Designing a nanobody against an RxLR effector candidate

How does a binder grip a largely helical surface where small nonpolar side chains and exposed backbone lie among a histidine and several charged groups? The nonpolar parts offer little bulk to hold, while any polar group buried along with them needs a partner to replace water. This is the problem posed by our target, an RxLR effector candidate protein from Peronosporaceae.

The target sequence, possibly one domain of the protein: MYLAPGVDSPIQRNVQQAKSYLEKACDANFAPACHNLAVMYKKGDNGVPKDEAKYEEYCAKTKKLVEQAGGMSSIKST

The starting nanobody (VHH): QVQLVESGGGLVQAGGSLRLSCAASGYISSLFFEGWYRQAPGKERELVAGIFIHDGGTYYADSVKGRFTISRDNAKNTVYLQMNSLKPEDTAVYYCAAMSYYTGGRLYWGQGTQVTVSS

Numbering runs sequentially along each chain and follows no antibody scheme. All structures and changes in binding here are computed, and none has been checked by measurement.

At the start, binder F32 in CDR1 covers target A31, P32 and H35. In CDR2, binder F52 rests against target H35 and T62, and binder D55 hydrogen-bonds to that histidine. Binder F33 and M99 meet target V66, while L107 in CDR3 meets target A69. The framework contributes too, with binder Y37 bonding to the backbone of target V66. Each design is compared with the best so far, which we call the parent.

Design 1. Problem: A quick check on F33V: gain, loss, or wash? Solution: A predicted loss. Binder F33 lays its ring against target V66, and with valine there the model finds no reliable placement for the nanobody. Valine is also nonpolar, so the likely trouble is its shorter reach and smaller surface. We keep the parent.

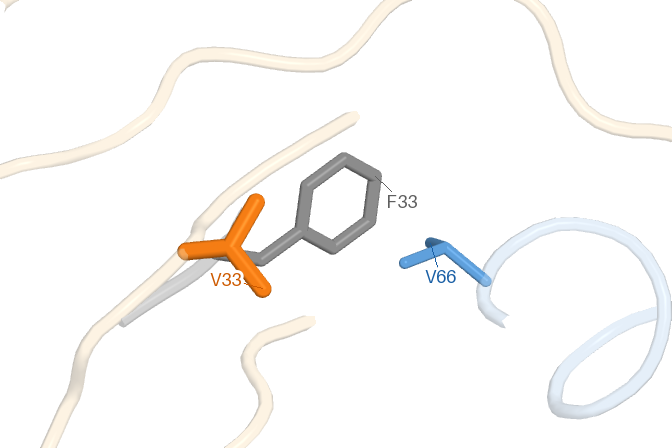
F33V beside target V66, with the old side chain in gray, the new one in orange and the target in blue. In every panel, a dashed line is a polar contact in that particular model; the text counts only contacts that most of the models share.

Design 2. Problem: Does G56D enhance binding to the target? Solution: No, predicted binding is essentially unaltered. Neither glycine nor aspartate at this CDR2 position keeps a contact with the target. Next door, binder D55 loses its hydrogen bond to target H35, which suggests that this bond carries little weight here. The replacement is not kept.

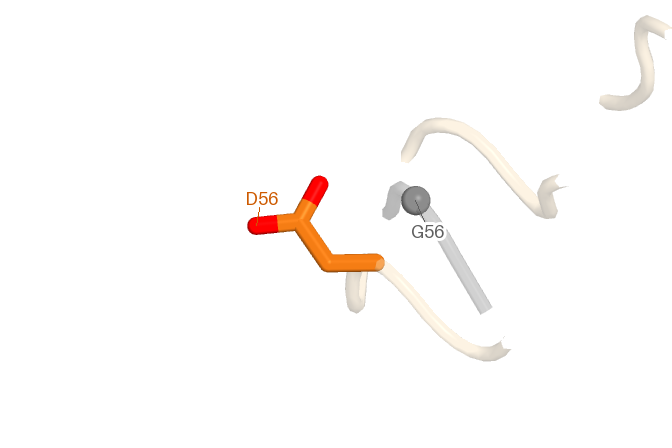
G56D, with no target residue near enough to draw.

Design 3. Problem: Does L107F make the association less stable? Solution: Yes, the modelled association is less stable. Binder L107 sits against target A69, and phenylalanine reaches both A69 and G70. The wider contact does not explain the result, though a rigid, flat ring may fit this part of the helix less comfortably than leucine. The parent stays.

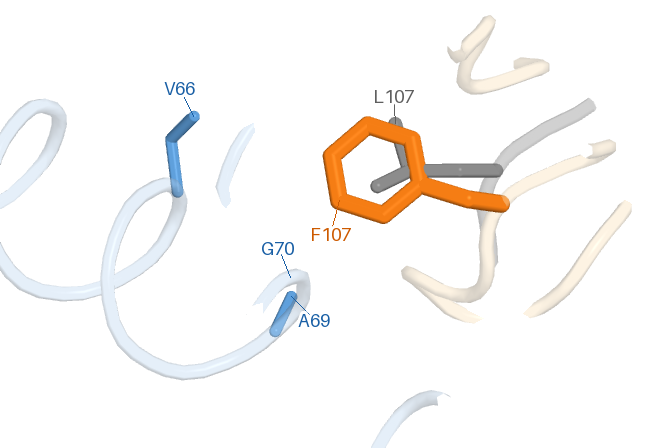
L107F with target V66, A69 and G70.

Design 4. Problem: Could S100R boost affinity for the target? Solution: No, it is expected to reduce binding. Binder S100 in CDR3 has no consistent target contact, and the arginine design cannot be placed with confidence. No lost contact at this position accounts for that; perhaps a long, charged side chain disturbs the loop. Serine stays.

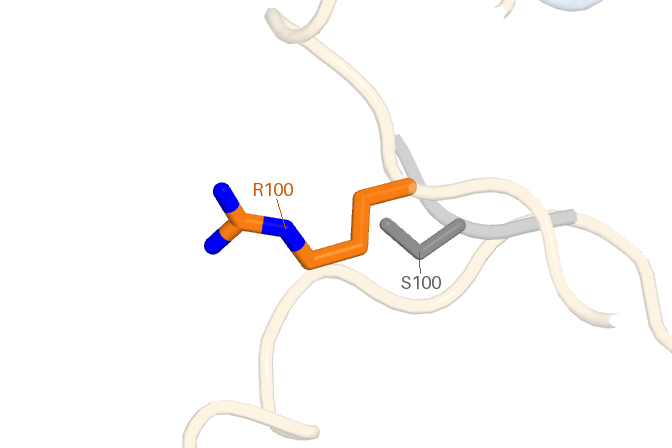
S100R, with no target residue within drawing distance.

Design 5. Problem: What is the binding outcome of G104P+L107F? Solution: A predicted reduction. In the parent, binder G104 grazes target F30 and binder L107 meets target A69; afterward, the arrangement of the complex is uncertain. Proline restricts a backbone that glycine leaves flexible, but L107F is already unfavorable alone, so we cannot assign the proline a cost. Neither is kept.

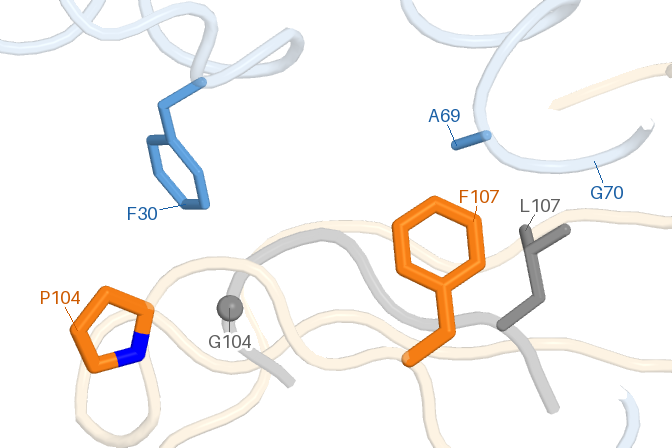
G104P+L107F with target F30, A69 and G70.

Design 6. Problem: Is F52N a gain, a loss, or a wash? Solution: A computed loss. The ring of binder F52 spans target H35 and T62, whereas the asparagine design settles into no trustworthy arrangement. A small polar amide probably cannot replace the broad surface that phenylalanine offers those two side chains. The parent stands.

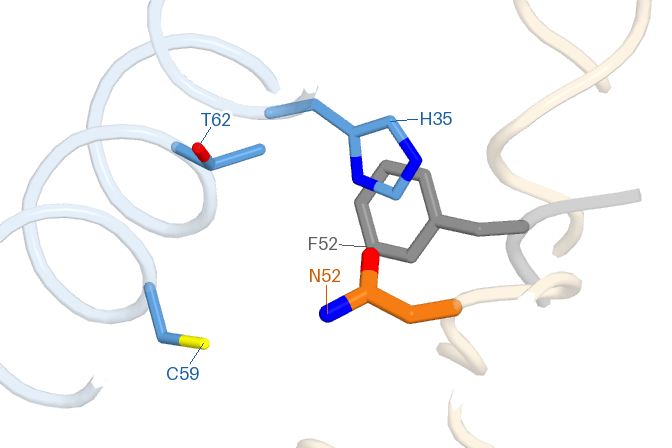
F52N with target H35, C59 and T62.

Design 7. Problem: Does G105N enhance binding? Solution: Yes, it enhances predicted binding. Binder G105 in CDR3 only brushes target F30 and A69, but asparagine hydrogen-bonds to the backbone of target N29 and A31. An amide can both donate and accept hydrogen bonds, which suits exposed backbone and plausibly explains the gain. The bond from binder D55 to target H35 is lost along the way. This design becomes the parent.

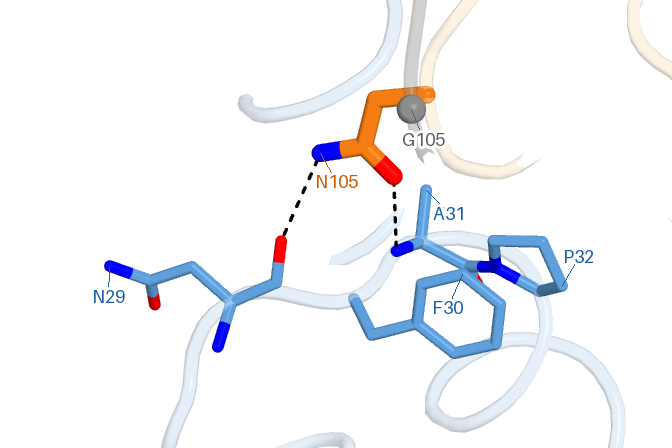
G105N with target N29, F30, A31 and P32.

Design 8. Problem: Does D55N destabilize the association? Solution: No, computed stability is about the same. Binder D55 now makes only glancing contact with target H35, K42, Y55 and C59. Asparagine leans on target V39 and uses its own backbone to hydrogen-bond with target K42. The negative charge seems dispensable in this parent, and the new contacts bring no clear benefit. We retain aspartate.

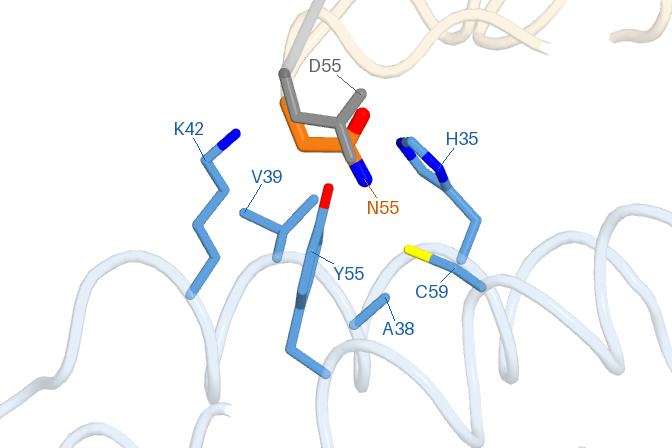
D55N among target H35, V39, K42, Y55 and C59.

Design 9. Problem: Could D55L+L107S raise affinity? Solution: No, predicted binding falls sharply. The parent has light contacts at binder D55 and a nonpolar contact from binder L107 to target A69; the new design has no dependable placement. Leucine enters partly polar surroundings while serine strips nonpolar surface from CDR3. Either could hurt, and this pair cannot separate them. Both are dropped.

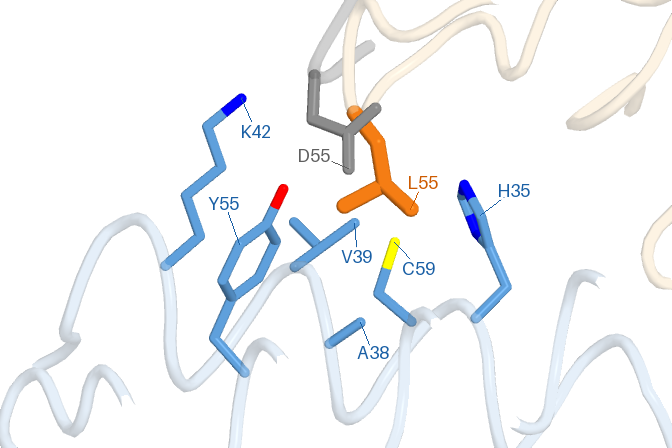
D55L among target H35, V39, K42, Y55 and C59.

Design 10. Problem: What does L107A do to binding? Solution: It brings a computed reduction. Alanine no longer holds the contact that leucine makes with target A69. Binder M99 picks up that target residue and binder Y101 meets target P32, apparently without making up the difference. Position 107 seems to need more reach than a methyl group gives, and leucine stays.

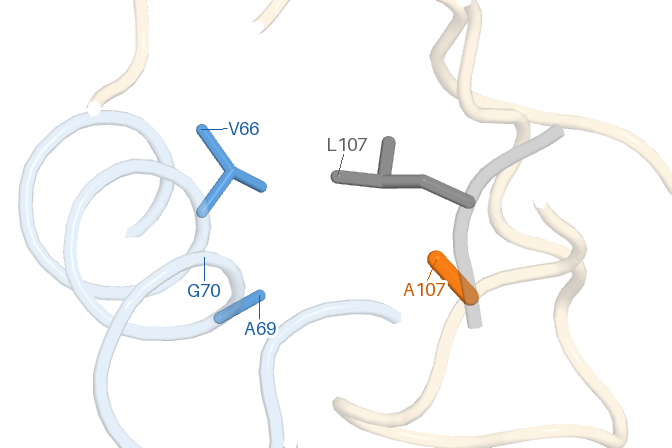
L107A with target V66, A69 and G70.

Design 11. Problem: A quick check on F32Y+F52Y: gain, loss, or wash? Solution: A large predicted loss. The nanobody shifts, and binder residue 32 keeps target P32 but leaves A31 and H35. Binder Y52 still meets target H35 and T62, while binder D55 moves against H35 and hydrogen-bonds to it. An added hydroxyl may be hard to accommodate, although we cannot say on which ring. The parent is unchanged.

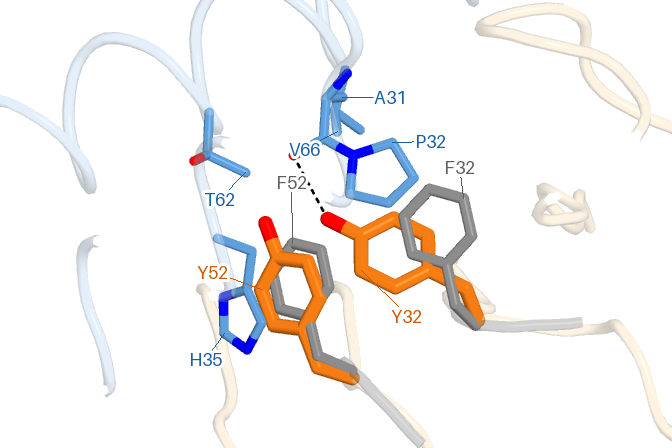
F32Y+F52Y near target A31, P32, H35 and T62, with the old binder laid onto the new pose.

Design 12. Problem: Does S100R enhance binding now that the parent carries N105? Solution: No, it again reduces predicted binding. Serine and arginine both merely skim target P32, and binder M99 and Y101 gain contact with that proline. These contacts do not explain the decline, but two parents now give the same answer. We keep serine.

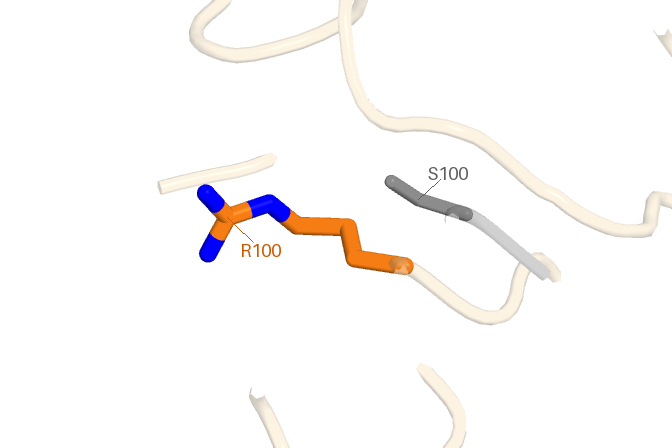
S100R, with no target residue close enough to appear.

Design 13. Problem: Does G57K make the association less stable? Solution: No, the modelled association becomes more stable. Binder G57 in CDR2 has no lasting target contact, whereas lysine forms a salt bridge with target E56 and lies against target C59. Its hydrocarbon stem and charged tip probably suit this pairing of nonpolar and acidic neighbors. Binder Y101 also gains a hydrogen bond to target H35. G57K joins G105N in the parent.

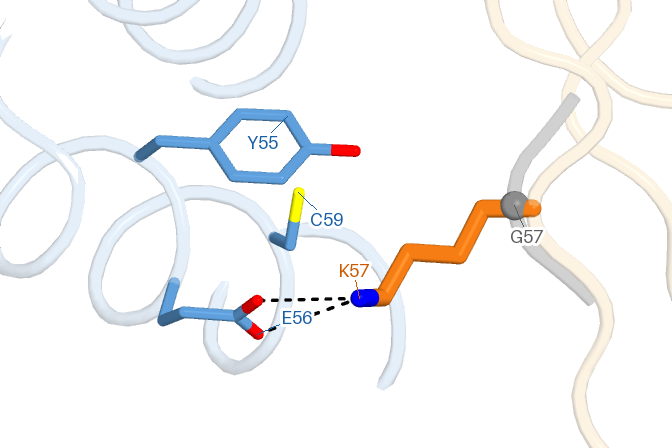
G57K with target Y55, E56 and C59.

Design 14. Problem: Could F32Q+H54D boost affinity? Solution: Yes, it is expected to. Binder Q32 retains target P32 but gives up A31 and H35, while binder residue 54 trades contact with target V39 for a hydrogen bond to H35. The nanobody shifts: its D55 switches hydrogen-bond partner from target Y55 to H35, and its Y59 meets target C59. Binder K57 leaves target E56 and C59 to rest against H35. Carboxylates around the histidine may outweigh the lost salt bridge, but credit belongs to the pair, and both carry forward.

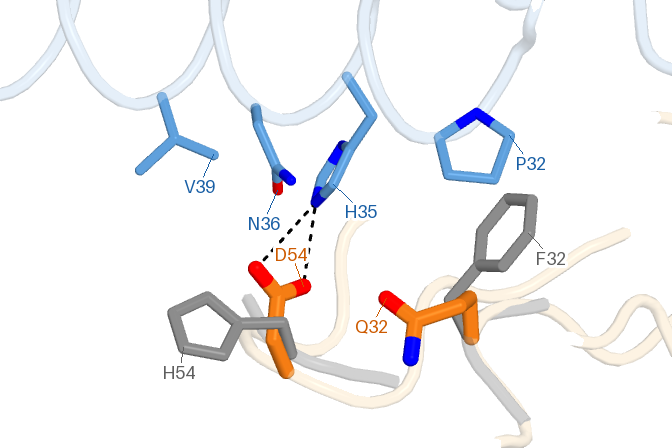
F32Q+H54D near target P32, H35, N36 and V39, with the old binder laid onto the new pose.

Design 15. Problem: What is the binding outcome of G104N+N105T? Solution: A predicted reduction. Binder residue 104 grazes target F30 either way. Binder N105 bonds to the backbone of target N29 and A31 and touches M72, whereas threonine only brushes target A28, N29, F30 and A69. Binder M99 also leaves target A31, while binder F52 gains target P32. The lost hydrogen bonds are a likely cause, though neither replacement is tested alone. Both are discarded.

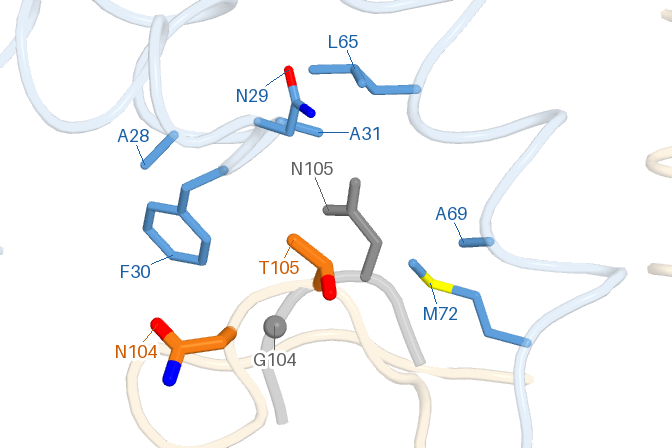
G104N+N105T with target A28, N29, F30, A31, A69 and M72.

Design 16. Problem: Is D54M a gain, a loss, or a wash? Solution: A computed loss. Binder D54 hydrogen-bonds to target H35, while methionine finds no steady partner. Binder F52 gains contact with target P32, evidently too little to compensate. This single replacement supports the idea that a polar partner for the histidine is useful at position 54. Aspartate stays.

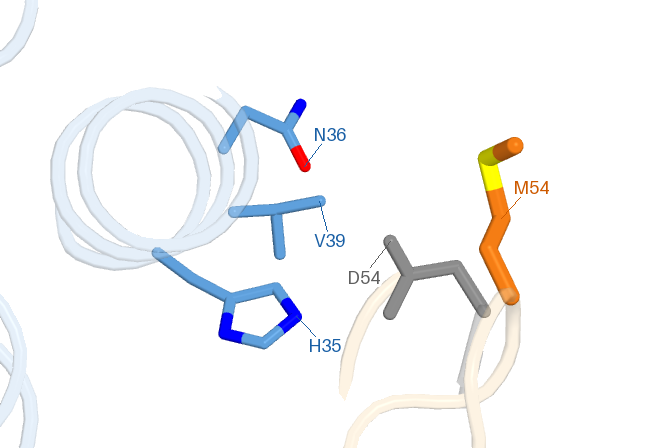
D54M with target H35, N36 and V39.

Design 17. Problem: Does F52M+L107P enhance binding? Solution: No, it reduces predicted binding. Binder M52 keeps target H35 but exchanges T62 for P32. Binder L107 now both meets target A69 and shares a backbone hydrogen bond with target I75; proline, which lacks a backbone NH, only skims target A69 and M72. Framework contacts form at target A69, G70 and M72, but hydrogen bonds from binder D54 to target H35 and binder Y60 to target K63 disappear. Either replacement could be responsible, and neither is kept.

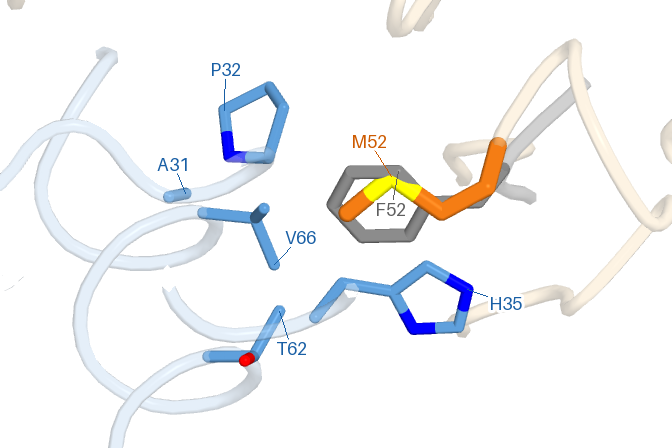
F52M with target A31, P32, H35, T62 and V66.

Design 18. Problem: Does L107F make the association less stable in the present parent? Solution: Yes, it is predicted to. Phenylalanine keeps target A69, but the nanobody shifts and the backbone bond to target I75 goes. Binder Y59 leaves target C59, and target K63 loses both its hydrogen bond to binder Y60 and its salt bridge to binder D62. The bulkier ring may unseat distant parts of the interface. Leucine remains.

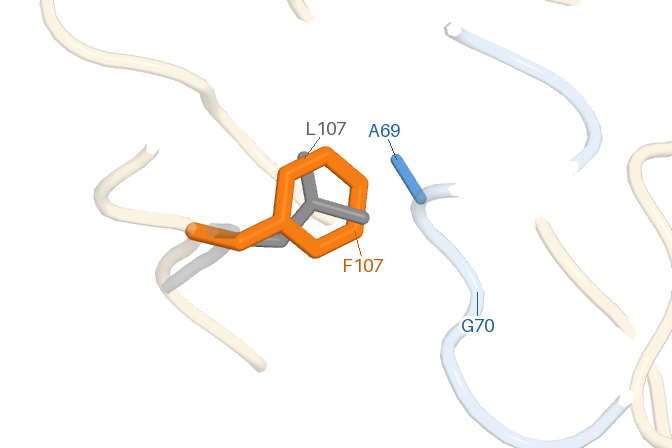
L107F near target A69 and G70, with the old binder laid onto the new pose.

Design 19. Problem: Could R106K boost affinity? Solution: No, binding is expected to stay about level. Binder R106 in CDR3 lies against target I75, and lysine preserves the charge without holding that contact. The contact therefore seems to contribute little. The parent stays.

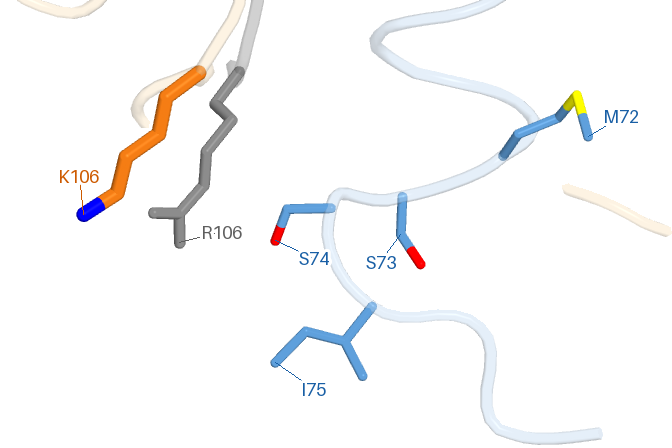
R106K with target M72, S73, S74 and I75.

The best overall is design 14, which carries F32Q+H54D+G57K+G105N and is predicted to bind far better than the starting nanobody.

Its sequence: QVQLVESGGGLVQAGGSLRLSCAASGYISSLQFEGWYRQAPGKERELVAGIFIDDGKTYYADSVKGRFTISRDNAKNTVYLQMNSLKPEDTAVYYCAAMSYYTGNRLYWGQGTQVTVSS

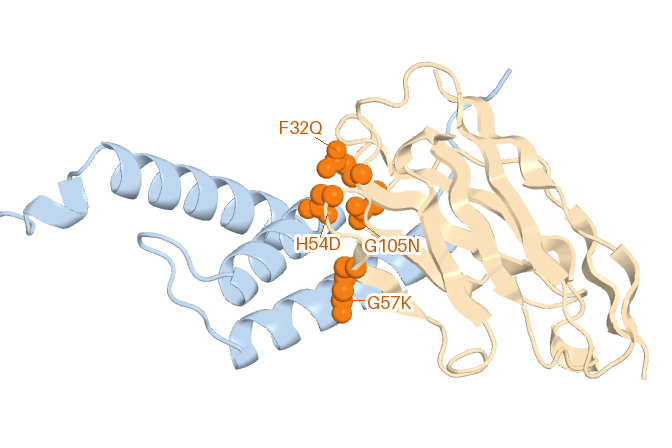
The final complex, with the target in pale blue, the binder in pale orange and side chains that differ from the start as orange spheres.

What, then, does this target want? The predictions favor nonpolar side chains of suitable size against its helices: phenylalanine at binder 33 over target V66, phenylalanine at binder 52 over target H35 and T62, and leucine at binder 107 against target A69, with its backbone bonded to target I75. The modelled interface also includes binder Y37 at target V66 and G70, and binder Y59, Y60 and D62 around target K63, although no design tests those positions.

Around these contacts, the predictions favor polar groups with definite partners: asparagine at binder 105 for the backbone of target N29 and A31, and aspartate at binder 54 for target H35, introduced together with glutamine at binder 32. Lysine is favored at binder 57, where it ends up against target H35 and hydrogen-bonded to target Y55, having left its original salt bridge.

The predictions argue against valine at binder 33, asparagine at 52, methionine at 54, arginine at 100, and either alanine or phenylalanine at 107, as well as tyrosines at 32 and 52 together. The single replacements tried at binder 55, 56 and 106 make little difference. An added contact does not by itself improve predicted binding, so judge each replacement by what happens across the whole interface.